# Reviewing a minibinder for a Haloarchaeobius DUF7344 protein

A lone tryptophan, next to a glycine in a helix, marks the binding site on this target, a DUF7344 domain-containing protein from Haloarchaeobius. All structures and binding outcomes here are computed, not measured.

Target: MPRDRSDARADDAGGETTAAGLADDQLYRGLAATERRRVLYALLTVGPATAQQLATVLAGWQAGDSGRLVTAEQREELLTELVHVHLPLLDETGLVVRERPSSDIEIGPLDPRVRQLVRDSIAAEAAEE

Starting binder: MIKKLKKELEEELKKENKDYDKIQEIINKLFEEFKETGSLTEALKSILDAVDKYEKNEGKELTDDELNLIYEFIGFLFKAQ

The 81-residue binder meets the site mainly through helices 3 and 4. Residues are the binder's unless marked as the target's. Each round is compared with the working design, the best so far.

## Round 1: Y54V, Y71F, F78I

On helix 4, Y71 touches target A59, G60, A63 and V70, and F78 touches target Y41, V57 and W61. Y54, on helix 3, has no steady contact.

The substitutions appear to improve predicted binding and are kept. F71 trades target A63 for T56 and R75, I78 retains only target W61, and helix 3 loses three hydrogen bonds. Phenylalanine may suit its largely nonpolar patch, though its contribution is not isolated.

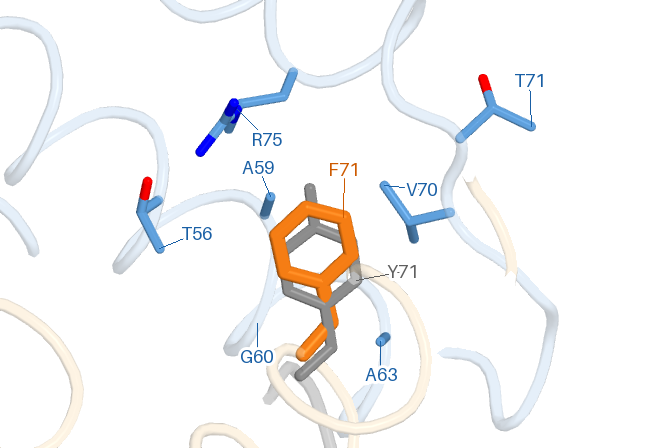
Y71F, old side chain gray and new orange, with target residues including T56, G60 and R75 in blue. Dashes in these pictures mark polar contacts in a single prediction; only those that persist from model to model count as bonds in the text.

## Round 2: T41S, Q81L

T41, on helix 3, hydrogen-bonds to the backbone of target T45, while terminal Q81 grazes target Y41.

Predicted affinity declines, and the pair is dropped. S41 touches target T45 without the bond, L40 loses that partner, and L81 makes only glancing contact. Threonine's methyl group may help orient its hydroxyl.

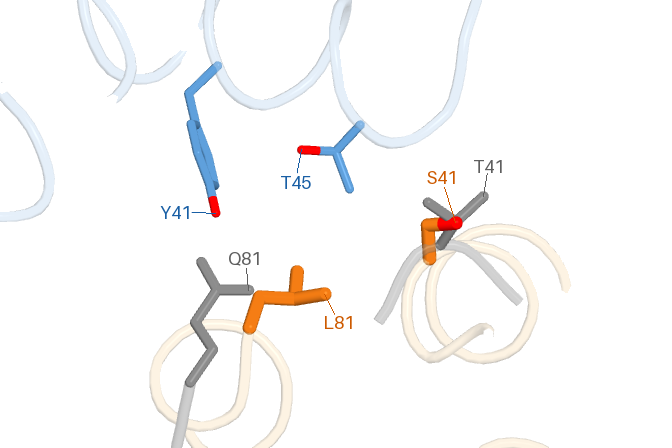
T41S and Q81L with target Y41 and T45.

## Round 3: L48Y, N68D

L48, on helix 3, rests against target Q53, T56 and V57. N68, on helix 4, touches target L69 and bonds to the backbone of target V70.

In this model, the pair leaves the binder far worse at binding and is discarded. No reliable pose emerges, so crowding by tyrosine and aspartate's lack of a hydrogen-bond donor are only possible causes.

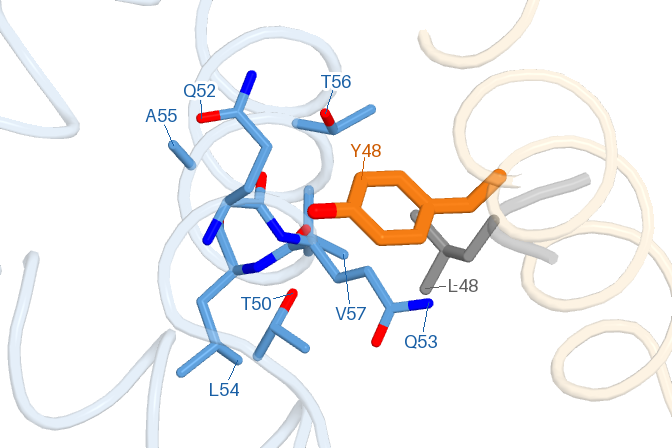
L48Y laid onto the earlier design's pose, near target Q53, T56 and V57.

## Round 4: L44V, N68H, F71R

L44, on helix 3, contacts target V46, N68 meets target L69 and V70, and F71 covers the patch around target G60.

In brief, the prediction is much worse, and nothing is kept. The binder cannot be placed confidently. Arginine may bring a charge that is costly to bury, especially near target R75.

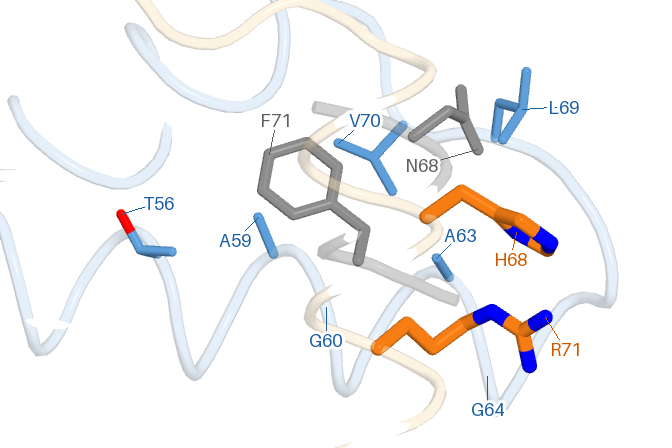
F71R and N68H with target T56, G60, L69 and V70.

## Round 5: A50I, K53E, N68H

A50 and K53, on helix 3, lack steady contacts, while N68 holds the target loop at L69 and V70.

This set appears to strengthen modelled binding and joins the working design. H68 keeps target L69 but loses the backbone bond, and D52 gains a hydrogen bond to target Q53. The asparagine bond thus seems dispensable, and histidine alone is unlikely to explain round 4.

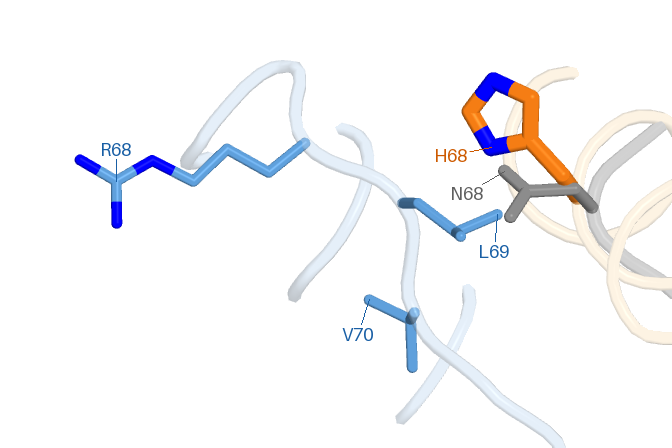
N68H beside target R68, L69 and V70.

## Round 6: T41S, V51Y, G75T

T41 bonds to target T45, V51 brushes target T56 and R75, and G75, on helix 4, skims target G60 and G64.

Predicted affinity falls steeply, so the working design stands. S41 keeps its bond, Y51 has no steady contact, and T75 bonds to the backbone of target G60 and touches target G64. L40, F71 and K79 each lose a contact, suggesting that threonine wedges apart closely fitted helices.

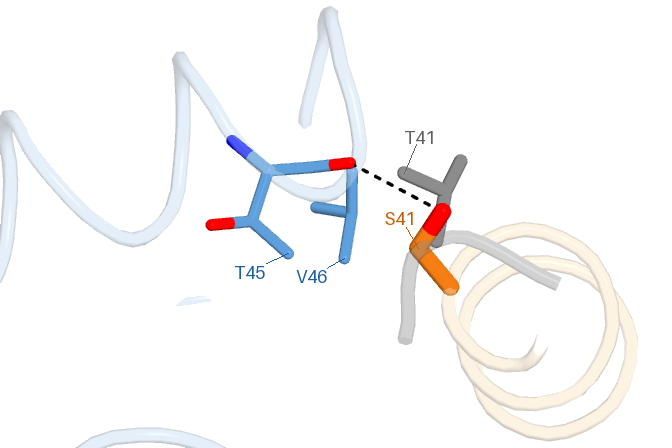
T41S with target T45 and V46.

## Round 7: L48F, F71Y, I78L

L48 sits against target Q53, T56 and V57, F71 over target G60, and I78 against target W61.

The model leaves this variant worse at binding, and it is set aside. F48 exchanges target T56 for V46, while Y71 and L78 keep the same partners. D52 stops packing against target Q53, and K79 loses its salt bridge to target D65. The ring at 48 may shift the fit.

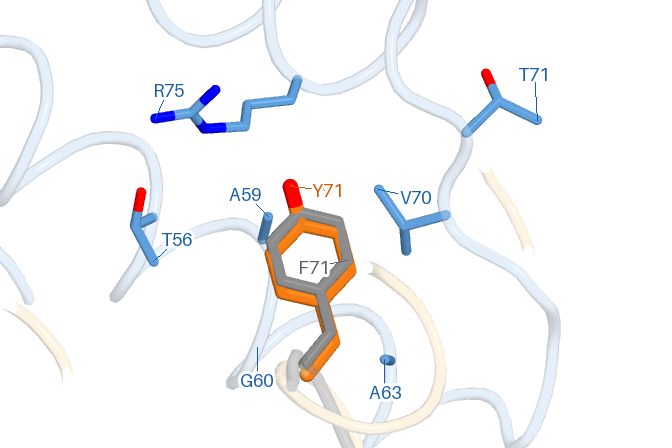
F71Y among target T56, A59, G60, V70 and R75.

## Round 8: L44F, K45I, I78M

L44 and K45 both lean on target V46, and I78 on target W61.

The computed verdict is much worse, and none is retained. F44 adds target T45 and M78 adds target Y41, but I45 scarcely reaches target V46 and L40 loses target T45. The larger F44 may displace its neighbors.

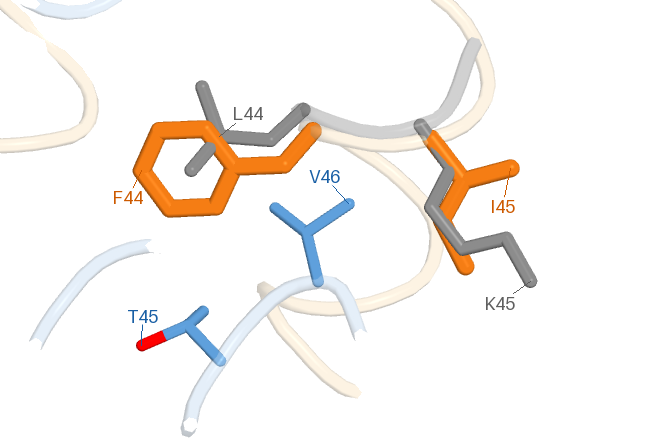
L44F and K45I with target T45 and V46.

## Round 9: L44D, E55H, F71Y

L44 covers target V46, E55 on helix 3 forms a salt bridge with target R75, and F71 touches that same arginine.

These substitutions appear to impair predicted binding severely and are dropped. No dependable pose results. Plausibly, aspartate is poorly tolerated against valine, and histidine cannot replace the salt bridge.

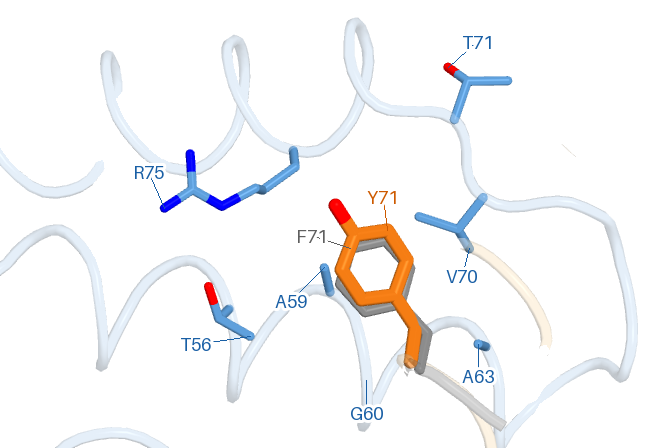
F71Y near target G60, V70 and R75.

## Round 10: N57I, E72M

Neither N57, in a loop, nor E72, on helix 4, contacts the target steadily.

Predicted affinity improves, and both are carried forward. M72 now lies against target A63, while I57 remains without a partner. Methionine's flexible, nonpolar chain probably extends the packing beside F71, although the two substitutions are not tested separately.

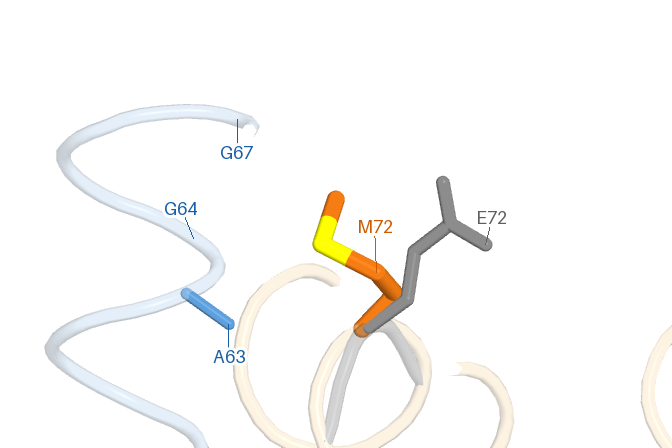
E72M with target A63, G64 and G67.

## Round 11: F34Y, E58A

F34, on helix 2, and E58, in a loop, have no lasting target contacts.

In this model, binding is no better or worse, and the working design stays. Neither new residue engages the target, which likely explains the indifference.

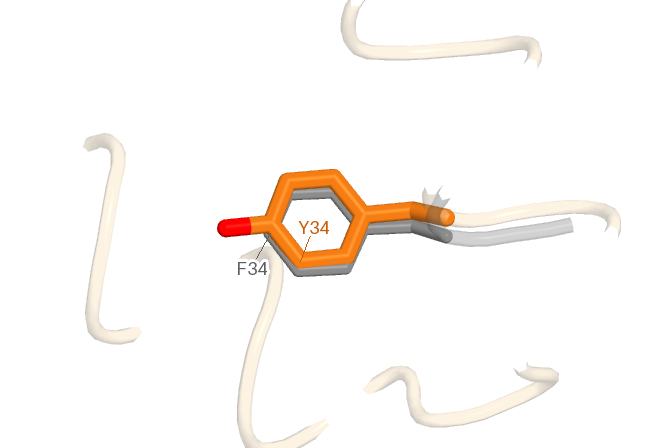
F34Y, with no target residue close enough to draw.

## Round 12: S39T, L44I, E61K

Loop residues S39 and E61 have no steady partners, while L44 meets target V46.

In a word, the prediction is worse, and the set is discarded. I44 still touches target V46, but K45 no longer does, L40 leaves target T45, and T41 loses its bond. Three hydrogen bonds appear elsewhere. Isoleucine's branch near the backbone may unsettle this end of helix 3.

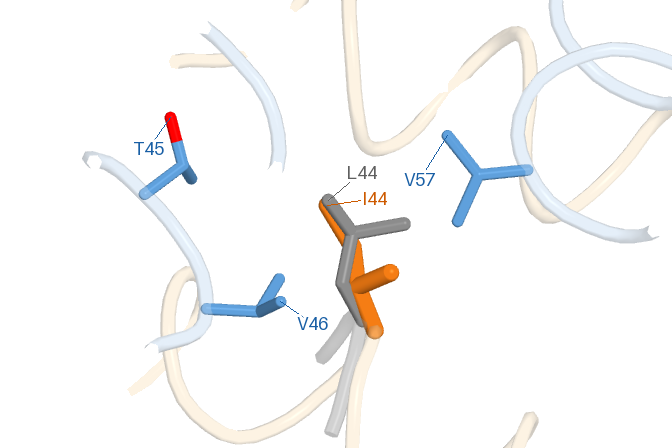
L44I with target T45, V46 and V57.

## Round 13: E16P, A43G, L62F

E16 and L62 lie in loops and A43 in helix 3, all without steady target contact.

The substitutions appear to have essentially no effect on predicted binding and are not adopted. F62 only grazes target R75. K79 swaps its salt bridge with target D65 for a bond to the backbone of target G64, perhaps an even trade.

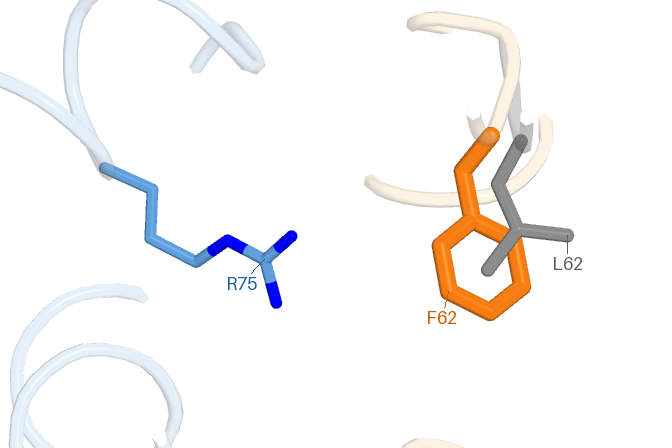
L62F beside target R75.

## Round 14: T41S, L44I

T41 touches and bonds to target T45, and L44 rests on target V46.

Predicted affinity drops, and neither is kept. The bond at 41 disappears, and L40, K45 and I74 lose packing, although E61 gains a salt bridge with target R75. The resemblance to round 12 suggests that isoleucine fits poorly here, but serine may contribute.

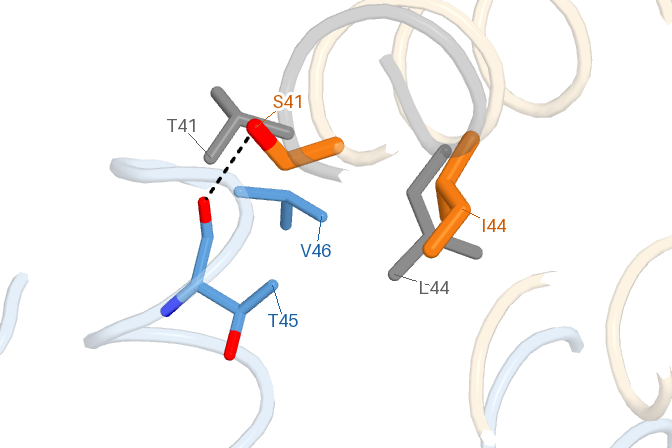
T41S and L44I with target T45 and V46.

## Round 15: L48A, I78Y, Q81N

L48 spans target Q53, T56 and V57, I78 meets target W61, and Q81 brushes target Y41.

As modelled, the variant binds less well and is left behind. A48 reaches only target Q53. Y78 adds target Y41, T45 and V57, with a hydrogen bond to that threonine, while K79 loses its bridge to target D65. The wider contact may not repay the loss of leucine's packing.

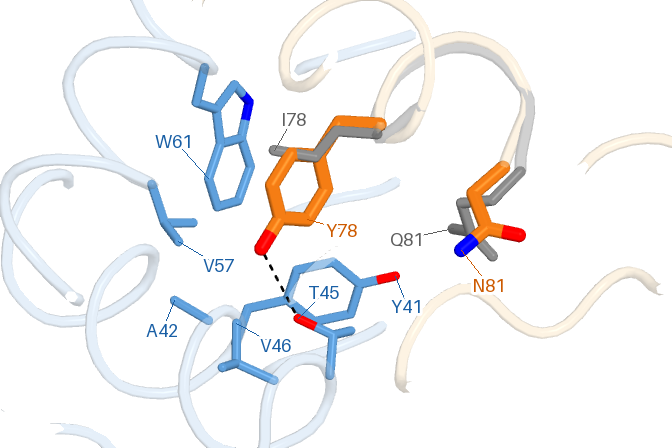
I78Y and Q81N with target Y41, T45, V57 and W61.

## Round 16: L48E, H68D, F71L

L48 contacts target Q53, T56 and V57, H68 touches target L69, and F71 covers the surface around target G60.

The prediction, in short, is far worse, and the working design is unchanged. The pose is too uncertain to read contacts. Two new acids at packing positions and the loss of a broad ring could each be responsible.

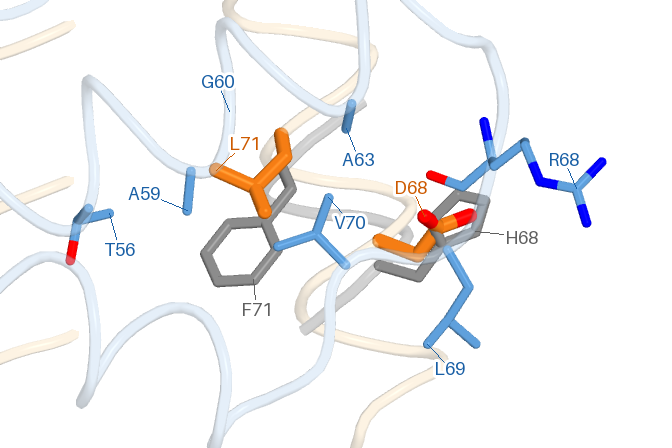
F71L and H68D laid onto the earlier design's pose, near target G60, L69 and V70.

## The final design and what the target wants

The best design comes from round 10 and is predicted to bind far better than the start, with a confidently modelled interface. It carries A50I, K53E, Y54V, N57I, N68H, Y71F, E72M and F78I.

Final binder: MIKKLKKELEEELKKENKDYDKIQEIINKLFEEFKETGSLTEALKSILDIVDEVEKIEGKELTDDELHLIFMFIGFLIKAQ

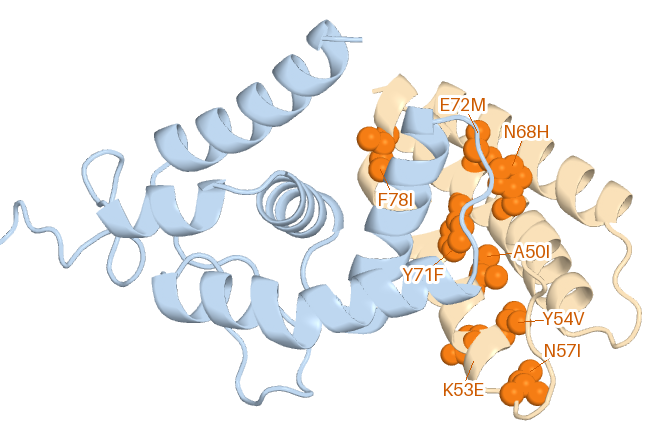
The final complex, target pale blue and binder pale orange, with side chains that differ from the start as orange spheres.

On helix 3, the predictions favor threonine at 41 against target T45, leucine at 44 against target V46, and leucine at 48 across target Q53, T56 and V57. D52 and E55 supply acidic partners for target Q53 and R75.

On helix 4, they favor phenylalanine at 71 over target G60, methionine at 72 on target A63, glycine at 75 where the helices approach, and a compact isoleucine at 78 against target W61. H68 meets target L69, I74 lies on target T56 and G60, and K79 pairs with target D65 and E129.

They disfavor sets that put charge at 44, 48 or 71, place aspartate at 68 or serine at 41, reshape either leucine, or enlarge 75. Because substitutions always come in groups, each preference is an inference. Overall, preserving close nonpolar packing appears to serve predicted binding better than adding hydrogen bonds.